The target was a DUF7489 domain-containing protein from Catenulispora, possibly a single domain of it.

Target sequence: MFSLRRSHRNEAWEGMVVDKKRGMTDGSSMYFYLKVRVSDGSTKRVRVHRDLWKTLEDGDTVVKAAGAEPVKK

Starting antibody Fv, with heavy (HC) and light (LC) chains each numbered sequentially: VH: QVQLKESGPGLVAPSQSLSITCTVSGLSGGIYIDNWVRQPPGKGLEWLGMIYKNGNTSYNSTLKSRLSISKDNSKSQIFLKMNSLQTIDDARYYCVREYFLLNLLVYWGQGTLVTVSA VL: QAVVTQESALTTSPGETVTLTCRSSTGAVKTGHFANWVQEKPDHLFTGLIGARGRRVPGVPARFSGSLIGDKAALTITGAQTEDEAIYFCALFYDNLWVFGGGTKLTVL

This is the structural model for those sequences.
């Protein structure tokens, strides 16, 4: 049901949530994303599953291993 | 336990370049980001830029064209270079270690005074 | 570039509670601005106090607390001490840039 963008699947990173957004497609499906300050100096907009999104607050740490979904640290 | 010490030239002639070295000692754990900050005489603090552990940098937008931050991880040193100094660049220059997971500017050096001779 | 604004000076007395504020020209200060509070004492002694989400540096006295109040970040000193007389700077984070406020001189009489 939920999936990461193909270009981001094999990335690994650790970051801090700066902002949370959610939206709706034309078909009324919800999508959920995070704005993340990454420890390498990049900023990422990451689409995540609703369950993870609901557990996070701004300022929380998120870790992504290569080939895995992001998790709350 | 982390200590930072800045070493700079003291006096710089107008239009010349400034080079300052920050040497970090003590145990260094966690994910950190090293920042440069200055304080002109009698004024507040101005953030200059930062360097991440992997070498990625970010700079104050108004000073960006004159700044370069680099580092040597094997010597635990962070470097600031600023070109085209004028008397408005008179300040005490600080290196500051930020801890990423806290988003906190924790350890400050004692700073080095730089004066652009008129 | 954003401008960060603080009170220029405040006066309090030992034992009183005082609150310093930090305002952003871009709008309300949010958690993602990672509000920082830094203390300057003579001679050029800077110490980090409070980071994002009000996180206190270990060893900083518990009387220092950070919060968001209305549209501003706030540093509250509950039961001010004479040694708290200092200049306090806030810093806000905007898209990989830090911006300092002008600093608040706190006098404790």
């Amino acid at each position: 049901m939920f999936s990461l963008r193909r270009s981001h699947r094999n990335e690994a990173w650790e970051g801090m949530v700066v902002d949370k957004k959610r939206g709706m497609t034309d078909g009324s499906s919800m999508y959920f994303y995070l704005k993340v300050r990454v420890s390498d100096g990049s900023t990422k907009r990451v689409r995540v599953h609703r369950d993870l999104w609901k557990t996070l607050e701004d300022g929380d740490t998120v870790v992504k291993a290569a080939g895995a979904e992001p998790v709350k640290k | 336990q982390v200590q930072l010490k800045e070493s700079g030239p003291g006096l710089v002639a107008p239009s010349q370049s400034l080079s300052i070295t920050c040497t970090v000692s003590g145990l260094s754990g966690g994910i950190y980001i090293d920042n440069w900050v200055r304080q002109p005489p009698g004024k507040g603090l101005e953030w200059l830029g930062m360097i991440y552990k992997n070498g990625n940098t970010s700079y104050n937008s108004t000073l960006k064209s004159r700044l370069s931050i680099s580092k040597d991880n094997s010597k635990s040193q962070i470097f600031l270079k600023m070109n085209s100094l004028q008397t408005i660049d008179d300040a005490r220059y600080y290196c500051v270690r930020e801890y990423f997971l806290l988003n906190l500017l924790v350890y400050w050096g004692q700073g080095t005074l730089v004066t652009v001779s008129a | 570039q954003a401008v960060v604004t603080q009170e220029s000076a405040l006066t309090t007395s030992p034992g009183e509670t005082v609150t310093l504020t930090c305002r952003s020209s871009t709008g309300a200060v949010k958690t993602g601005h990672f509000a920082n509070w830094v203390q300057e004492k003579p001679d050029h002694l800077f110490t980090g106090l409070i980071g994002a989400r009000g996180r206190r540096v270990p060893g900083v006295p518990a009387r220092f607390s950070g919060s968001l109040i209305g549209d501003k970040a706030a540093l509250t000193i509950t039961g001010a001490q004479t040694e708290d007389e200092a200049i306090y700077f806030c810093a806000l984070f905007y898209d990989n840039l830090w911006v300092f406020g002008g600093g608040t001189k706190l006098t404790v009489l």

All structures and binding outcomes described here came from computation, not from measurement.

## Candidate 1: HC 52 and 56

With HC Tyr52→Val and HC Asn56→Gln, predicted binding was much weaker than for the starting design. Tyr52 had hydrogen-bonded to target Arg37 and lain against the Ser39–Gly41 stretch, while Asn56 had bonded to the Asp40 backbone. The candidate could not be docked reliably, so its contacts were unknown. Valine may have been too short, or glutamine too long, to preserve that fit.

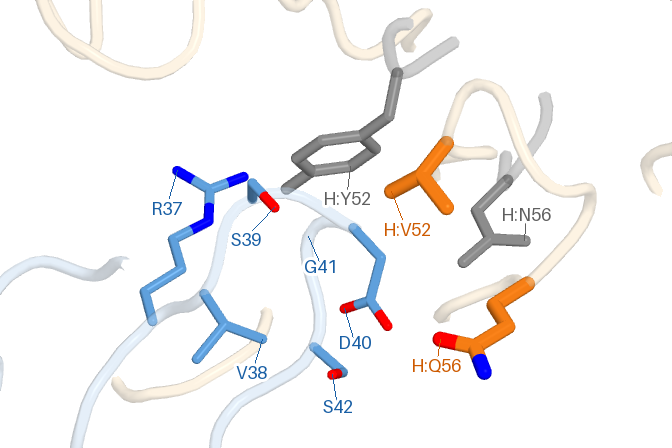
HC Tyr52→Val and Asn56→Gln beside target Arg37–Ser42, with old side chains gray, new ones orange and target residues blue. In every panel, a dashed line is a polar contact in that particular model; the text goes by what most predictions agree on, which may be fewer bonds.

## Candidate 2: HC 33 and 100

HC Ile33→Val with HC Phe100→Trp underperformed the starting design in silico. Position 33 only grazed target Arg37 either way. In CDR-H3, tryptophan kept phenylalanine's contacts with target Gly15, Met16 and Arg37–Ser39, and also reached Glu14. Nothing in these contacts explained the loss.

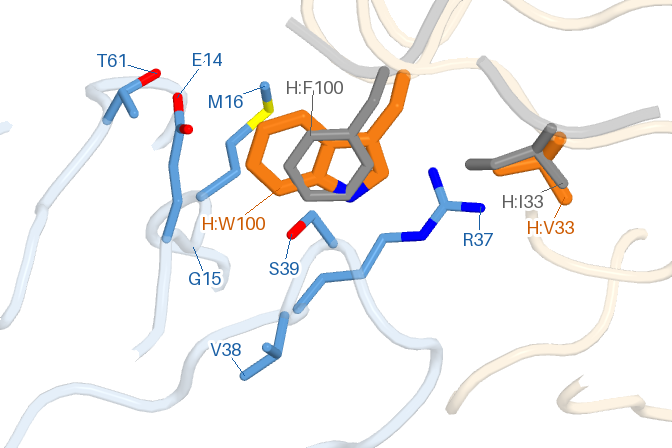
HC Phe100→Trp and Ile33→Val near target Glu14–Met16 and Arg37–Ser39.

## Candidate 3: HC 101 and LC 53

HC Leu101→His and LC Arg53→Lys gave a large predicted gain, and this became the running best. Lysine preserved arginine's salt bridges to target Glu57 and Asp60 and its packing on Gly59. Nearby, LC Arg55 gained a hydrogen bond to the Gly59 backbone. His101, like the leucine before it, made only glancing contact. The slimmer lysine may have let CDR-L2 settle against this acidic patch, but neither substitution was tested alone.

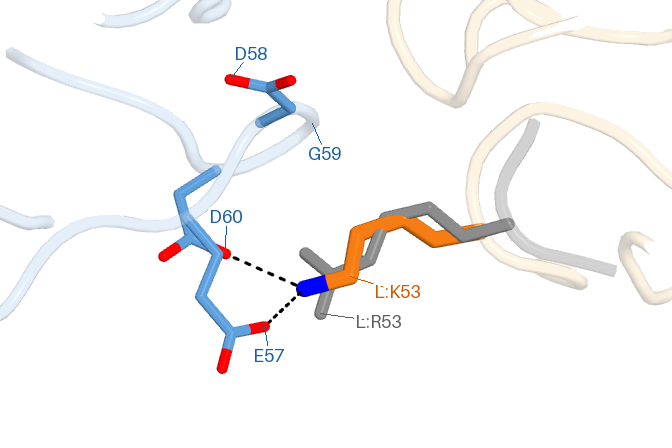
LC Arg53→Lys beside target Glu57–Asp60.

## Candidate 4: HC 33, HC 52 and LC 93

The combination of HC Ile33→Val, HC Tyr52→Phe and LC Phe93→Leu was expected to enhance affinity and was carried forward. Phe52 lost the hydroxyl bond to target Arg37 but still covered Ser39–Gly41, suggesting that the ring mattered more than the hydroxyl. Leu93 still lay against Arg37, and Val33 remained marginal.

Neighbors rearranged too. LC Asn96 took up a hydrogen bond to Arg37 as HC Asn103 lost its own, and HC His101 bonded to target Thr61. HC Asn103 and LC Phe34 stopped packing against target Met16. No single substitution could be credited.

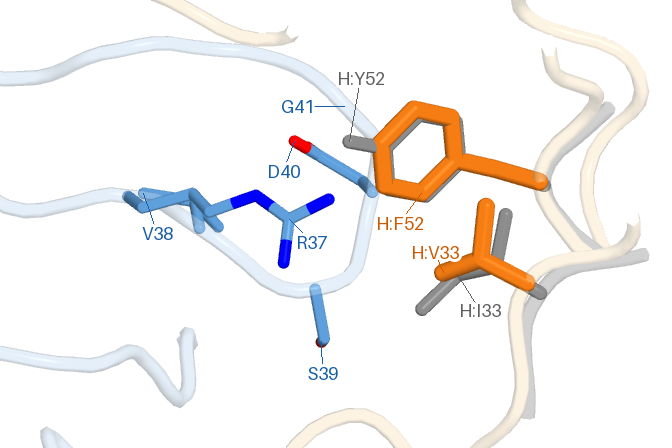
HC Tyr52→Phe and Ile33→Val beside target Arg37–Gly41.

## Candidate 5: HC 98 and LC 93

HC Glu98→Thr with LC Leu93→Phe was predicted to be very harmful, and no dependable binding geometry emerged. Glu98 had formed a salt bridge with target Arg37, which a short, neutral threonine cannot do. Because phenylalanine at LC 93 had been accommodated earlier, the missing charge was the likelier cause.

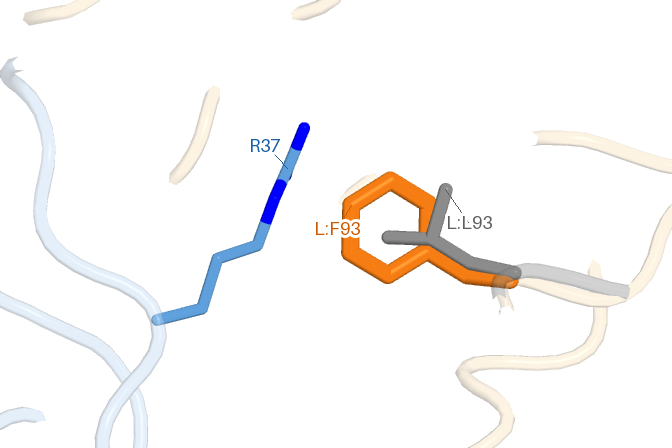
LC Leu93→Phe beside target Arg37, with the variant laid onto the earlier design's pose.

## Candidate 6: HC 103 and LC 31

After HC Asn103→Gly and LC Thr31→Lys, predicted binding was stronger, making this the running best. Thr31 had rested on target Asp58. The longer, positive lysine kept that contact and reached Glu57 to form a salt bridge. LC Gly32 gained a backbone hydrogen bond to target Asp58, and LC Phe34 settled against Met16 and Gly59. Charge complementarity was a plausible explanation, although removing the scarcely engaged Asn103 side chain may also have helped.

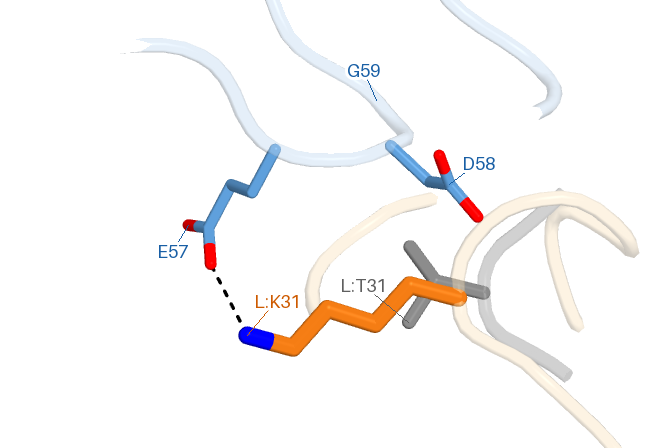
LC Thr31→Lys beside target Glu57–Gly59.

## Candidate 7: HC 54, HC 100 and LC 55

HC Asn54→Lys, HC Phe100→Leu and LC Arg55→His together brought a predicted loss against the running best. Lys54 gave up asparagine's bond to the target Asp40 backbone, Leu100 no longer reached Met16 or Val38, and His55 lost arginine's bond to the Gly59 backbone. HC Phe52 also slipped off target Ser39. Any of these could have contributed.

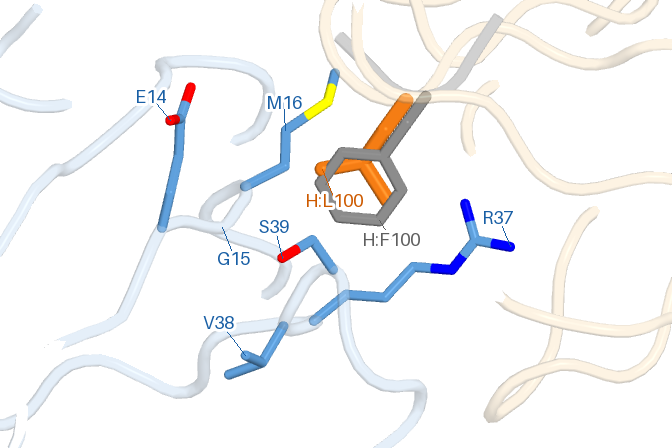
HC Phe100→Leu near target Glu14–Met16 and Arg37–Ser39.

## Candidate 8: HC 98 and LC 93

HC Glu98→Tyr with LC Leu93→Gln was expected to reduce affinity sharply. Tyr98 made no lasting target contact, so the salt bridge to Arg37 disappeared. Gln93 hydrogen-bonded to that arginine where leucine had packed, but a neutral partner apparently could not replace a charged one. HC Phe52, HC Asn54 and LC Phe34 also lost contacts. As in candidate 5, the result pointed to Glu98 without isolating it.

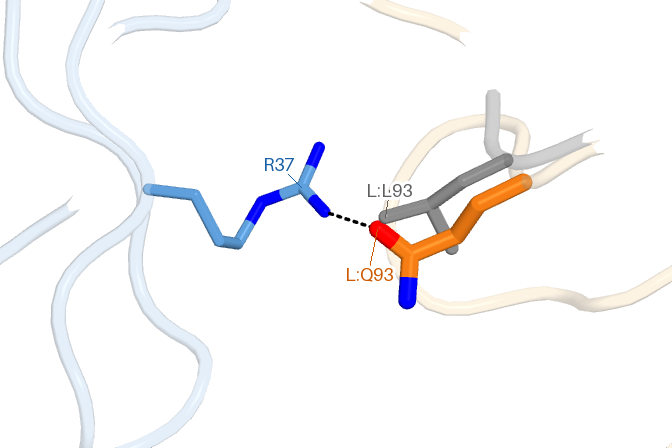
LC Leu93→Gln beside target Arg37.

## Candidate 9: HC 32 and 54

HC Tyr32→His and HC Asn54→Ser were predicted to be harmless, but offered no gain and were not kept. Position 32 engaged the target with neither ring. Serine reproduced asparagine's packing and backbone hydrogen bond at target Asp40, suggesting that either small polar side chain could serve.

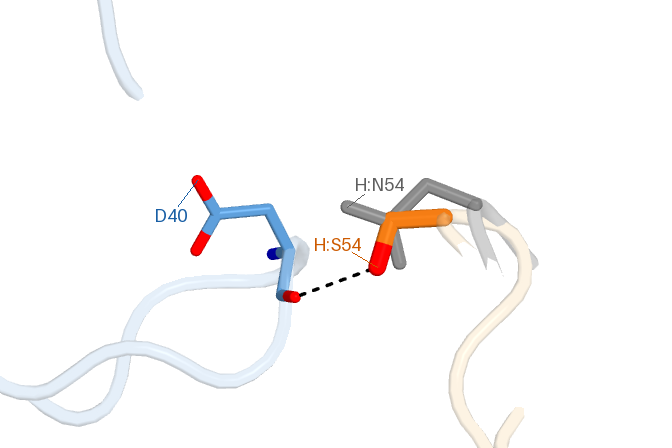
HC Asn54→Ser beside target Asp40.

## Candidate 10: HC 53, 54 and 102

With HC Lys53→Met, HC Asn54→Ser and HC Leu102→Lys, predicted binding was about the same, so the running best stood. Ser54 again held the target Asp40 backbone. Position 53 stayed out of the interface, and position 102 only brushed target Met16 before and after. HC Phe52 traded its contact with target Ser39 for Arg37.

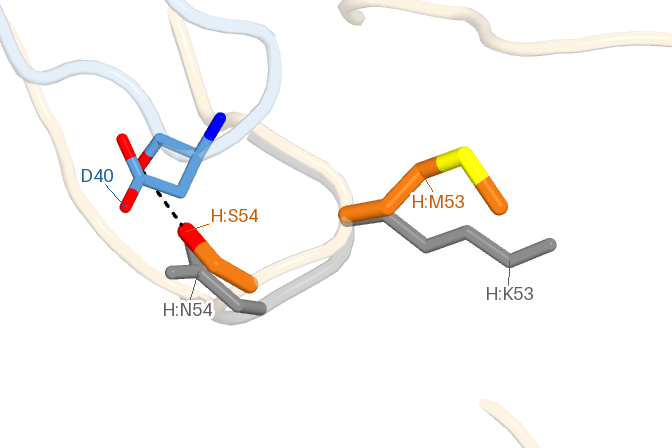
HC Asn54→Ser and Lys53→Met near target Asp40.

## Candidate 11: HC 101 and LC 93

HC His101→Trp with LC Leu93→Tyr underperformed in silico. In the running best, His101 hydrogen-bonded to target Glu14 and Thr61. Tryptophan lost those bonds while spreading onto Gly15 and Met16. Tyr93 added packing on target Val18 and a hydrogen bond to Arg37. Meanwhile HC Phe100 left target Met16, LC Gly32 lost its bond to Asp58, and LC Phe34 left Gly59. The bulkier rings may have gained contact at their neighbors' expense.

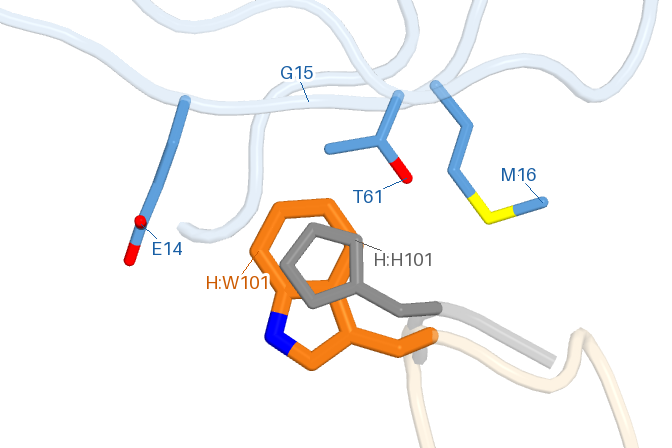
HC His101→Trp beside target Glu14–Met16 and Thr61.

## Candidate 12: HC 32 and 102

Pairing HC Tyr32→His with HC Leu102→Lys left predicted affinity essentially unchanged, and neither was retained. Position 32 again made no stable contact, and lysine skimmed target Met16 as leucine had. A new charge at the fringe probably meant little without a partner.

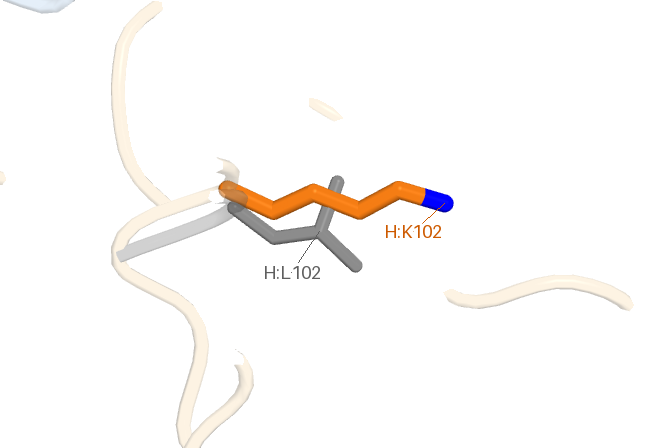
HC Leu102→Lys, with no target residue close enough to be drawn.

## Candidate 13: HC 104 and LC 35

HC Leu104→Met and LC Ala35→Pro performed on a par with the running best in silico and were set aside. Neither position engaged the target before or after, which probably explained the tolerance.

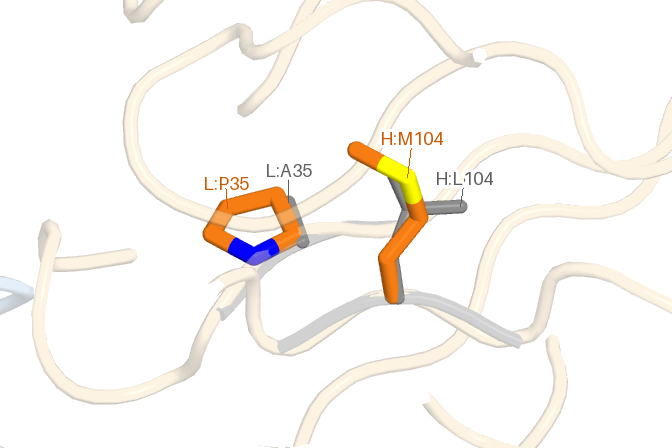
HC Leu104→Met and LC Ala35→Pro, with no target residue within drawing range.

## Candidate 14: HC 31 and LC 53

HC Ile31→Ala with LC Lys53→His produced a large predicted loss. Alanine scarcely reached target Ser39, against which isoleucine had packed. Histidine, shorter than lysine and mostly uncharged at neutral pH, lost the salt bridges to target Glu57 and Asp60 and only grazed that patch. The missing charge was a likely cause, though the lost packing could have shared the blame.

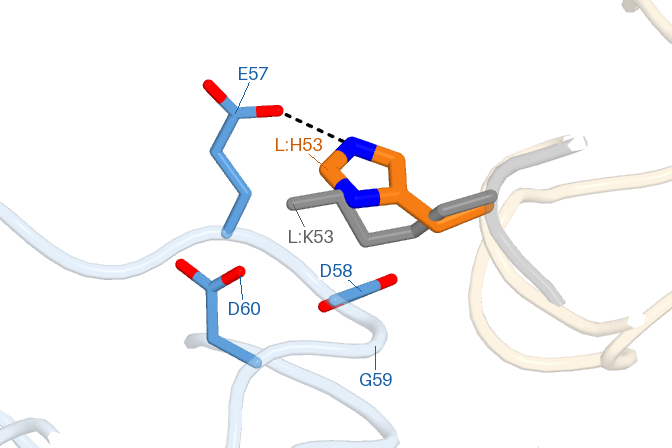
LC Lys53→His beside target Glu57–Asp60.

## Candidate 15: HC 29 and 30

HC Gly29→Pro and HC Gly30→Ala were predicted to be harmless, with no advantage over the running best. Both restrict backbone flexibility, but these CDR-H1 positions had no persistent target contact in either form.

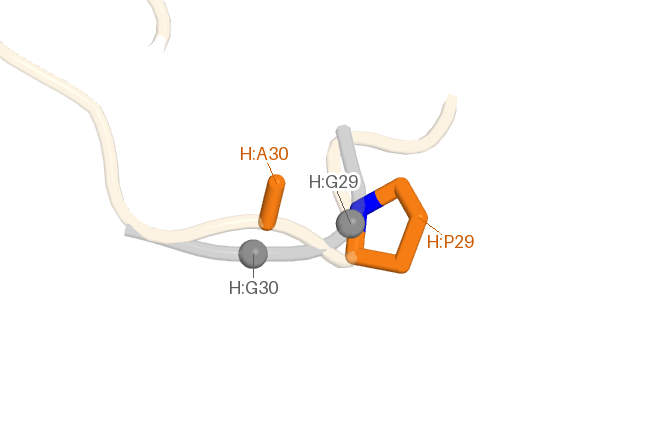
HC Gly29→Pro and Gly30→Ala, with no target residue near enough to show.

## What the predictions favored

Candidate 6 was the best overall, with a confidently modelled interface and much stronger predicted binding than the start. It carried HC Ile33→Val, Tyr52→Phe, Leu101→His and Asn103→Gly, plus LC Thr31→Lys, Arg53→Lys and Phe93→Leu.

Final sequence: VH: QVQLKESGPGLVAPSQSLSITCTVSGLSGGIYVDNWVRQPPGKGLEWLGMIFKNGNTSYNSTLKSRLSISKDNSKSQIFLKMNSLQTIDDARYYCVREYFHLGLLVYWGQGTLVTVSA VL: QAVVTQESALTTSPGETVTLTCRSSTGAVKKGHFANWVQEKPDHLFTGLIGAKGRRVPGVPARFSGSLIGDKAALTITGAQTEDEAIYFCALLYDNLWVFGGGTKLTVL

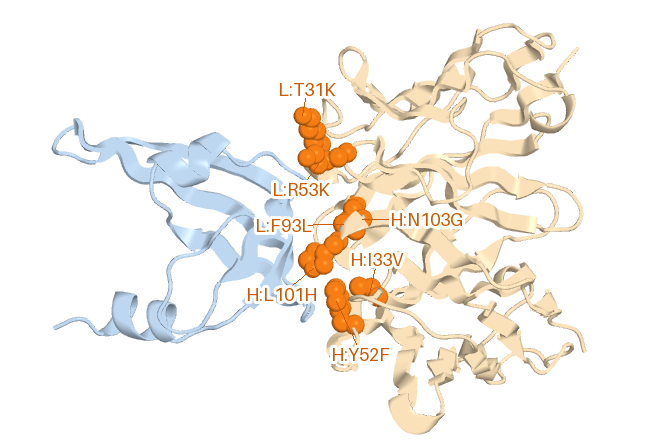
The final complex, with the target pale blue, the binder pale orange and side chains that differ from the start as orange spheres.

The predictions favored matching the target's charges. Its Arg37 was best served by an acid at HC 98, supported by LC Leu93 and Asn96. Its Glu57–Asp60 patch suited long, positive side chains at LC 31 and 53, with LC Arg55 holding the backbone. LC Asp95 paired with target Lys35 throughout the best designs but was never varied.

Around target Ser39–Gly41, the models favored an aromatic ring at HC 52, isoleucine at HC 31, and small polar side chains at HC 54 and 56 to bond to the backbone. Along the Glu14–Met16 strand they favored phenylalanine at HC 100 and hydrogen-bonding histidine at HC 101.

Since substitutions always came in groups, these preferences remained inferences. The predictions argued against removing the charge at HC 98 or LC 53, shrinking the side chains at HC 31, 52 or 100, and placing tryptophan at HC 100 or 101. Changes confined to positions with little target contact brought no predicted benefit.